A phenylalanine on a helix of the target, a DUF6957 domain-containing protein from Pseudomonas, sits where both chains of an antibody Fv meet it.

Target sequence: MNLAGLVELLSGGERLPGCELAHSDAVALVGFYFPGRAYCLVADWTVVDIAVSPRQLKAVVRRGVTPTLVNALCVIHDSKGRFPRGHWVRTSLGVSFTHDCLFETKNTVYVLMGPGRRVRTDLDVAQSLY

Starting Fv: VH: QVQLQESGPGLVKPSETLSLTCTVSGFPVSNYGLHWVRQAPGKGLEWLGVINHVAQTVYNTPFTSRLTISVDTSKNQFSLKLSSVTAADTAVYYCAREDSESLGHWGQGTLVTVSS VL: EIVLTQSPDFQSVTPKEKVTITCRASQSVDYALHWYQQKPDQSPKLLIKHASELESGIPSRFSGSGSGTDFTLTINSLEAEDAATYYCQQAKALLQTFGQGTKLEIK

Folding the sequences together gives this model.
């Protein structure tokens, strides 16, 4: 495990503003662009871009996903009650990322509320947070 | 390729309903956010509303009581109805397709005049 | 409602000059700010999306910058065909809005 990579994952990266809409407007936004989908508002989030080999990249593209996930330290609200308020979440790999805050996975659209970070890391470093 | 074309009456009487159709080709209407935008003569662009792929709509605030946007997937068309029109509704009406959160494809526009 | 205010409303410009048009949003729209060009009797044409991404087929003399509330469209060496009205648009909120427009004319 790369200690420098772990430090960057936990505290480094580029800062991003996220969704600055009121929570009700953010819910309306995700409901309009992803009707009928489960959604989860989260705070203190980090978008993690995973450096992958060409073979690994082909594998994720074949699955219809990207080598990107979100770690979030605080669930604000989960539309299906699956994730309790205040708990942390690590998402599955993303399908799309739109409106600077709507991180779509196959099962859930995560709405990234307020300031967060975006980091790039190696797969082994990302997996060390299991 | 991707095309949008507005059609409908060019002249509408006050108090009646303005009705326009946008016929699209090169893509299915059911796959995109579809917008109506208008422009009064000599004025700027005014966003009217949008319809999504499951027929949910969002309208600009002044039009919420008068505006209906709908989609007909069998004809690959979407439409606008604006009720109780006045001279202030005289404008060129555009349909447009949302591409990556922006309006990348526009119809040529159709002038609708509201006059007795 | 998010109000977009453009400056200037009108500008008379000389070919080859650098032209700058600004758009200010009443609240943050992050990068969800798009620029359109409209020539007389034509439909609007998308120039710049997401504040700075040049749309395919648009000449490289056009560029965009900014984020949050303050945005700029730049034409680095104006050509006669650039005489048009320019609009900014935000799509951050569901209720979308346009700026009032900036008209450029050739001297």
């Amino acid at each position: 495990m790369n200690l420098a990579g772990l430090v960057e994952l936990l505290s480094g990266g580029e800062r991003l503003p996220g969704c600055e809409l009121a929570h009700s407007d953010a819910v309306a936004l995700v409901g309009f662009y992803f009707p009928g989908r489960a959604y989860c508002l989260v705070a203190d989030w980090t978008v993690v871009d995973i450096a992958v080999s060409p073979r690994q990249l082909k594998a994720v593209v074949r699955r219809g996903v990207t080598p990107t996930l979100v770690n979030a330290l605080c669930v604000i609200h989960d539309s299906k009650g699956r994730f309790p308020r205040g708990h942390w979440v690590r998402t599955s790999l993303g399908v799309s990322f739109t409106h600077d805050c709507l991180f779509e996975t196959k099962n859930t659209v995560y709405v990234l509320m307020g300031p967060g970070r975006r980091v790039r890391t190696d797969l082994d470093v990302a997996q060390s947070l299991y | 390729q991707v095309q949008l074309q507005e059609s409908g009456p060019g002249l509408v009487k006050p108090s009646e309903t303005l009705s326009l159709t946008c016929t699209v080709s090169g893509f299915p209407v059911s796959n995109y956010g579809l917008h109506w935008v208008r422009q009064a003569p000599g004025k700027g662009l005014e966003w009217l509303g949008v319809i999504n792929h499951v027929a949910q709509t969002v309208y600009n605030t002044p039009f919420t009581s008068r505006l209906t946007i709908s989609v007909d997937t069998s004809k690959n068309q979407f439409s606008l109805k604006l009720s109780s029109v006045t001279a202030a509704d005289t404008a060129v009406y555009y349909c447009a397709r949302e591409d990556s959160e922006s309006l990348g494809h526009w119809g040529q526009g159709t002038l609708v005049t509201v006059s007795s | 409602e998010i109000v977009l205010t453009q400056s200037p409303d009108f500008q008379s410009v000389t070919p080859k000059e650098k032209v700058t048009i600004t758009c200010r949003a009443s609240q943050s729209v992050d990068y969800a700010l798009h620029w359109y060009q409209q020539k007389p009797d034509q439909s609007p044409k998308l120039l710049i999306k997401h504040a700075s991404e040049l749309e395919s087929g648009i000449p490289s003399r056009f560029s965009g910058s900014g984020s949050g509330t303050d945005f700029t469209l730049t034409i680095n060496s104006l050509e006669a065909e650039d005489a048009a009205t320019y609009y900014c648009q935000q799509a951050k909120a569901l209720l979308q809005t346009f700026g009032q427009g900036t008209k450029l004319e050739i001297k």

Numbering runs sequentially along each chain, with binder residues marked VH or VL. Every structure and every effect on binding here is a computational judgment, not a measurement. Each mutant is built from and compared with the working design, the best so far.

VL L94, in CDR-L3, nestles against target helix residues A28, L29, F32 and Y33. Is L94I likely to hurt the interaction?

Result: Yes, predicted binding falls sharply. No reliable bound arrangement emerges. Isoleucine is just as greasy but branches nearer the backbone, so shape probably matters here.

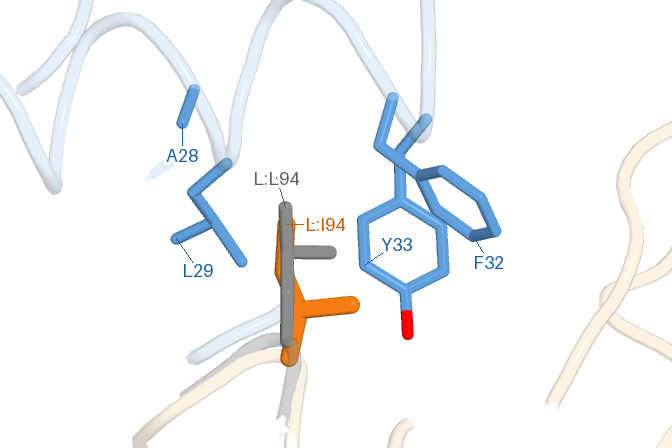
VL L94I beside target A28, L29, F32 and Y33, with the old side chain gray, the new one orange and the target's residues blue. Here and below, any dashes link polar atoms that lie close in one sampled model; the text goes by what most predictions agree on, which may be fewer bonds.

VL A91, in CDR-L3, grazes target H99. Is A91R a gain or a loss for binding?

Result: A predicted loss. Arginine hydrogen-bonds to target Y33, but accommodating its bulk and charge may cost more than that bond returns.

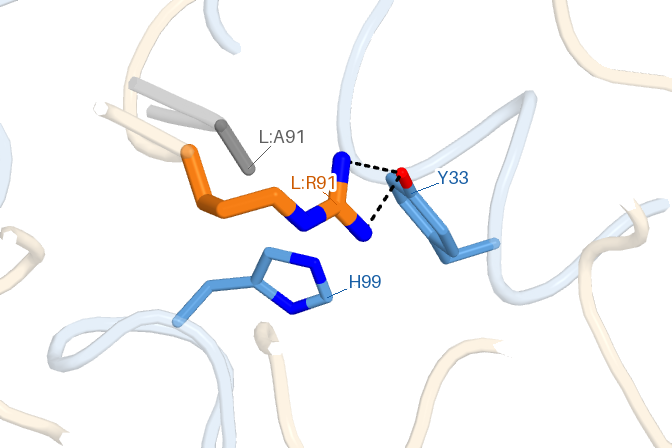
VL A91R with target Y33 and H99.

VH E101, in CDR-H3, lies against target T98 and H99 and hydrogen-bonds to the H99 backbone. Is binding worse or better with E101Y?

Result: Worse, as modelled. Tyrosine touches both residues but loses the hydrogen bond, suggesting that glutamate supplies more than surface contact.

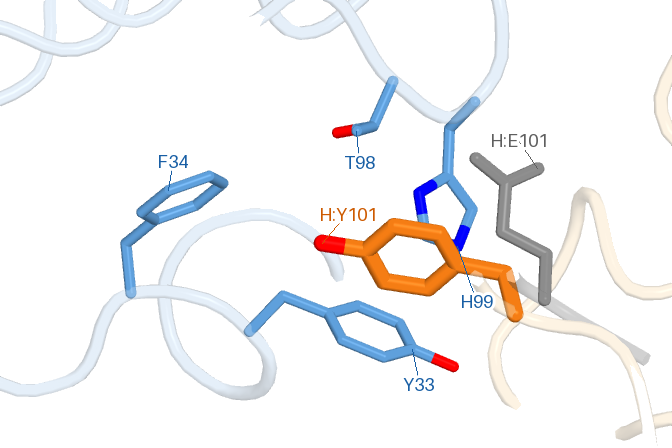
VH E101Y with target Y33, F34, T98 and H99.

VH E101K reverses the charge of that same glutamate beside target T98 and H99. Should it harm the interaction?

Result: Yes, severe harm is predicted, and the complex cannot be placed with confidence. Lysine cannot accept a hydrogen bond as glutamate does, and its positive charge may compound the problem.

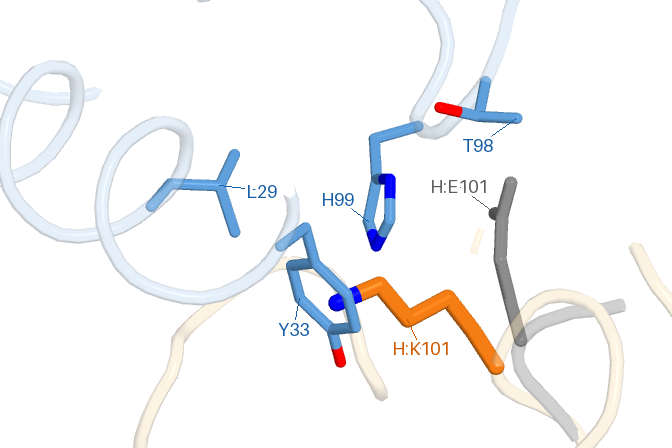
VH E101K laid onto the working design's pose, with target L29, Y33, T98 and H99.

VH E98, in CDR-H3, rests against target Y33 and hydrogen-bonds to it. Does E98D count as a gain or a loss?

Result: A large computed loss, with no trustworthy model of the complex. Aspartate keeps the charge but is one carbon shorter, so it may fail to reach the tyrosine.

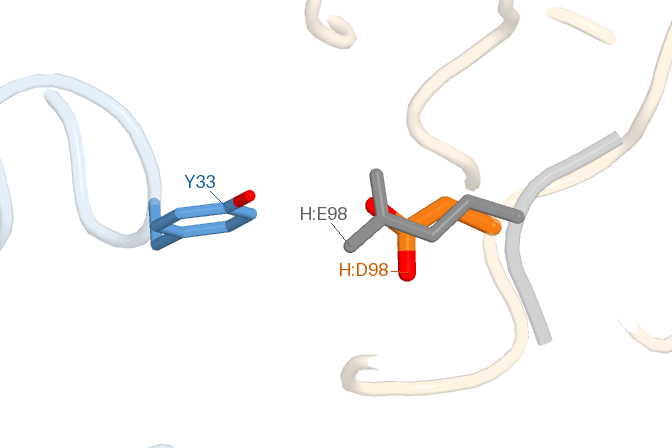
VH E98D with target Y33.

VH V54, in CDR-H2, sits against target P35. Is binding to the target worse or better with V54Y?

Result: Far worse, by prediction. The bound geometry becomes uncertain; perhaps the aromatic ring is too large for a spot that valine fits.

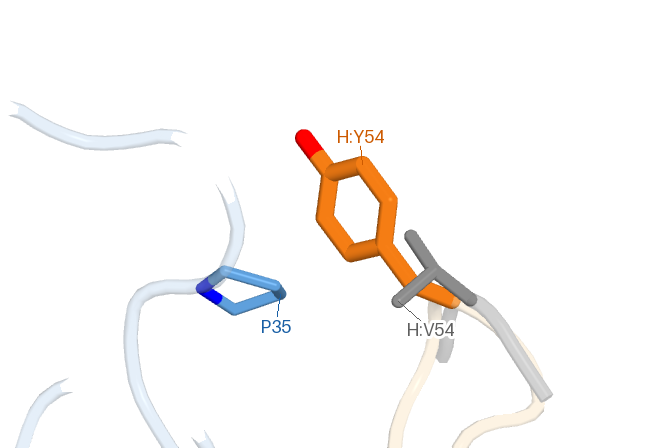
VH V54Y with target P35.

VL A32, in CDR-L1, only just reaches target D100. Is A32V likely to hurt?

Result: No, it is expected to help, and it joins the working design. Valine presses against target H99 and D100, its extra methyl groups probably filling space that alanine leaves empty.

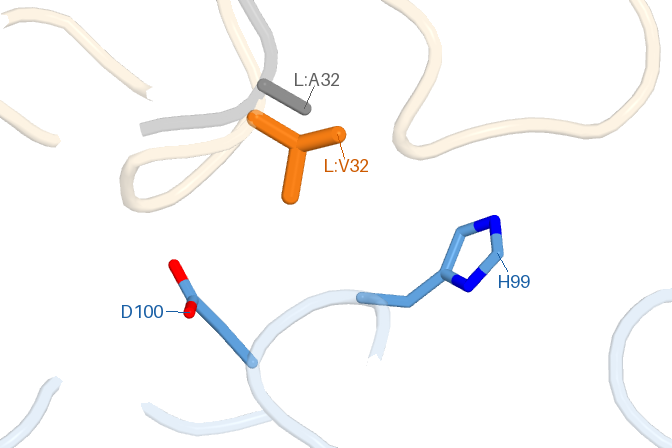
VL A32V with target H99 and D100.

VH G33, in CDR-H1, has no consistent contact with the target. Is G33N a gain or a loss?

Result: A predicted gain, and the substitution is kept. Asparagine brushes target F32 and Y33, while VL K92 loses a hydrogen bond to the target G18 backbone. These contacts hardly explain the gain; replacing flexible glycine may steady the loop.

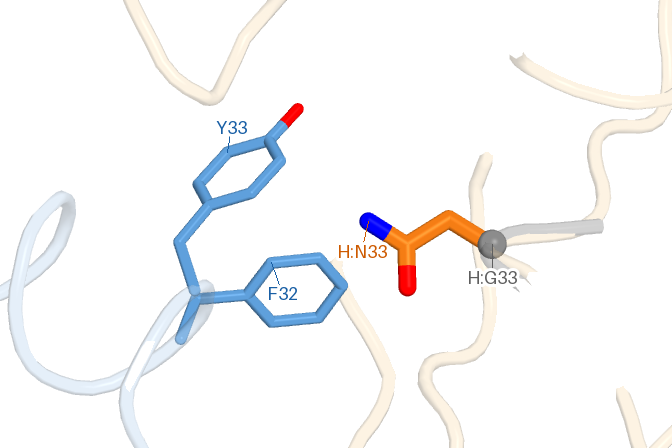
VH G33N with target F32 and Y33.

VH H53, in CDR-H2, leans on target P35. Is binding worse or better with H53Q?

Result: Neither; modelled binding is about the same, and histidine stays. Glutamine makes no lasting target contact, which suggests that the histidine's contact contributes little.

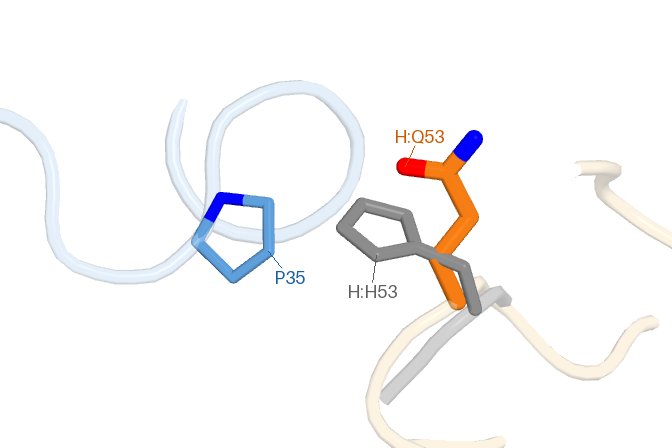
VH H53Q with target P35.

VH N52, in CDR-H2, lies against target F32 and hydrogen-bonds to its backbone. Would N52G weaken the interaction?

Result: Yes, greatly, according to the prediction, which settles on no dependable complex. Removing the side chain presumably sacrifices both the bond and the packing, and may loosen the loop.

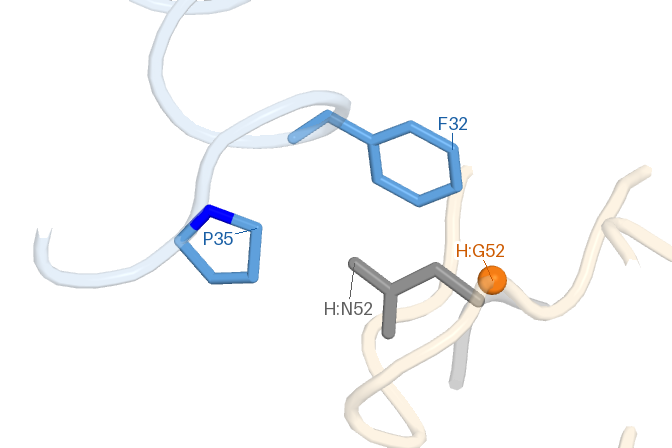
VH N52G laid onto the working design's pose, with target F32 and P35.

VL D30, in CDR-L1, touches target D100, bringing like charges together. Is D30G a gain or a loss?

Result: A computed gain, carried into the working design. Glycine merely skims target P17 and D100. Nearby, VL S28 gains a hydrogen bond to target E20, VL Y31 settles against target P17, and VL K92 recovers its bond to the target G18 backbone while losing contact with target C19. Relief of charge repulsion and crowding plausibly lets the loop seat better.

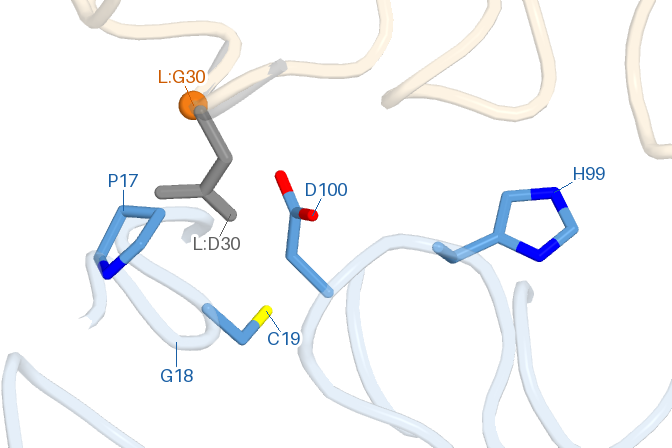
VL D30G with target P17, G18, C19, H99 and D100.

VH N33 lightly touches target F32 and Y33. Is binding worse or better with N33I?

Result: About unchanged in the prediction, so asparagine remains. Isoleucine sits more fully against both aromatic residues, but extra packing here apparently adds little.

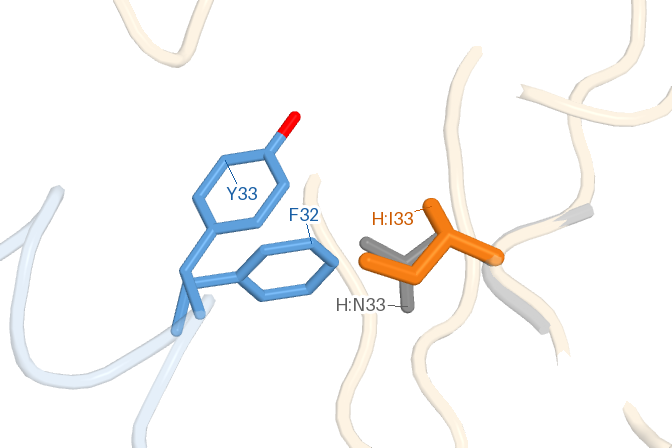
VH N33I with target F32 and Y33.

VL G30 makes glancing contact with target P17 and D100. Is G30H likely to hurt the interaction?

Result: Yes, the predicted damage is large. Histidine contacts target P17, G18, C19 and D100 and hydrogen-bonds to the G18 backbone. However, packing is lost between VH E98 and target Y33, VL Y31 and target P17, and VL K92 and target L21. The ring seems to win local contacts by displacing the wider interface.

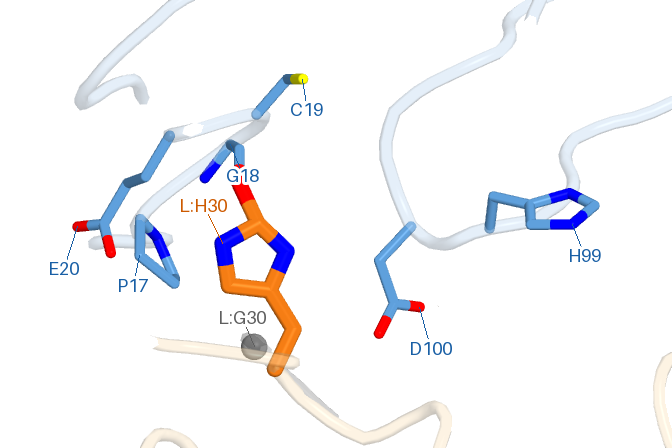
VL G30H with target P17, G18, C19, E20, H99 and D100.

VL K92, in CDR-L3, lies along target L21 and hydrogen-bonds to the backbone of target G18 and H99. Is K92Y a gain or a loss?

Result: A modelled loss. Tyrosine keeps the target L21 contact and G18 bond, but trades the H99 backbone bond for one to the E20 backbone. VH E98 also loses both its bond and its packing with target Y33. Lysine's bridge between the target loops may help align the whole Fv.

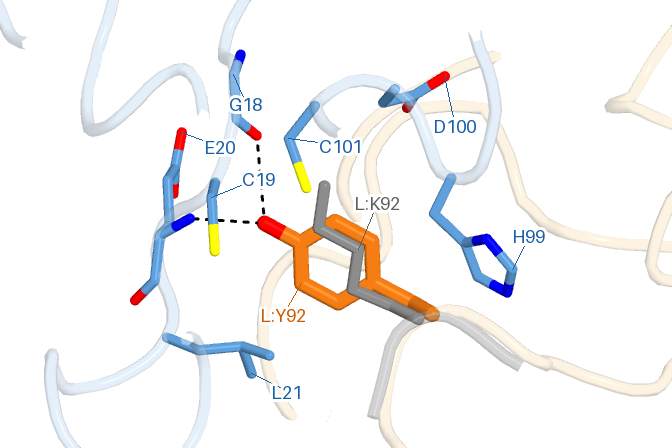
VL K92Y with target G18, C19, E20, L21, H99, D100 and C101.

VH N33S shortens the side chain that grazes target F32 and Y33. Is binding worse or better?

Result: Neither; predicted binding holds about level, and asparagine is retained. Serine touches the same residues just as lightly. Since asparagine, isoleucine and serine fare alike, having a side chain may matter more than which one.

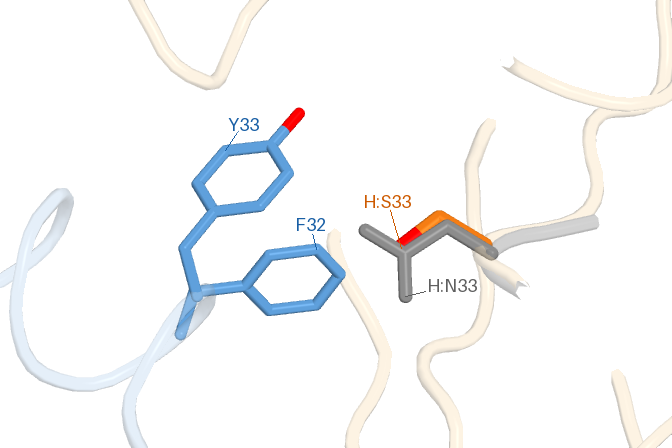
VH N33S with target F32 and Y33.

The best design overall combines VL A32V, VH G33N and VL D30G. It has a confidently modelled interface and is predicted to bind far better than the starting Fv.

Its sequence: VH: QVQLQESGPGLVKPSETLSLTCTVSGFPVSNYNLHWVRQAPGKGLEWLGVINHVAQTVYNTPFTSRLTISVDTSKNQFSLKLSSVTAADTAVYYCAREDSESLGHWGQGTLVTVSS VL: EIVLTQSPDFQSVTPKEKVTITCRASQSVGYVLHWYQQKPDQSPKLLIKHASELESGIPSRFSGSGSGTDFTLTINSLEAEDAATYYCQQAKALLQTFGQGTKLEIK

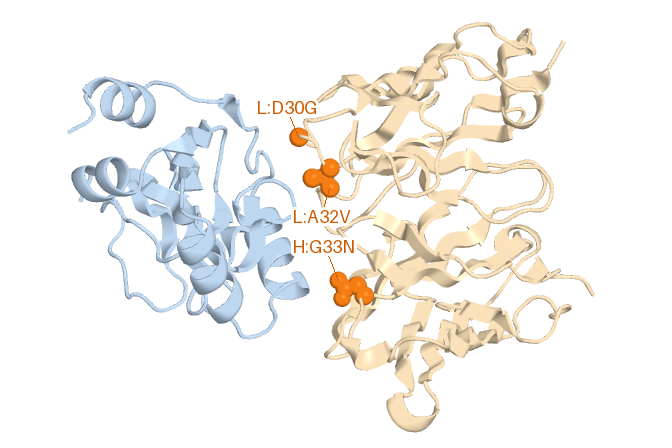
The whole final complex, with the target pale blue, the binder pale orange and the side chains that differ from the start as orange spheres.

What does this target want from a binder? At its helix, the predictions favor leucine at VL 94 against target A28, L29, F32 and Y33, asparagine at VH 52 bonding to the target F32 backbone, and glutamate at VH 98 reaching target Y33. VH V50, Q56 and V58 also surround target F32, though their roles are untested. Compact valine suits VH 54 beside target P35, while VH 53 tolerates glutamine and VH 33 accepts asparagine, isoleucine or serine.

At the target's loops, the predictions favor backbone hydrogen bonds from glutamate at VH 101 and lysine at VL 92, valine at VL 32 against target H99 and D100, and tiny, uncharged glycine at VL 30.

They disfavor an acid or a bulky ring at VL 30, arginine at VL 91, tyrosine at VL 92, VH 54 or VH 101, positive charge at VH 101, and glycine at VH 33 or VH 52. Even conservative substitutions at VL 94 and VH 98 are predicted to be very costly, and new local contacts appear to be a poor trade when they disturb established ones.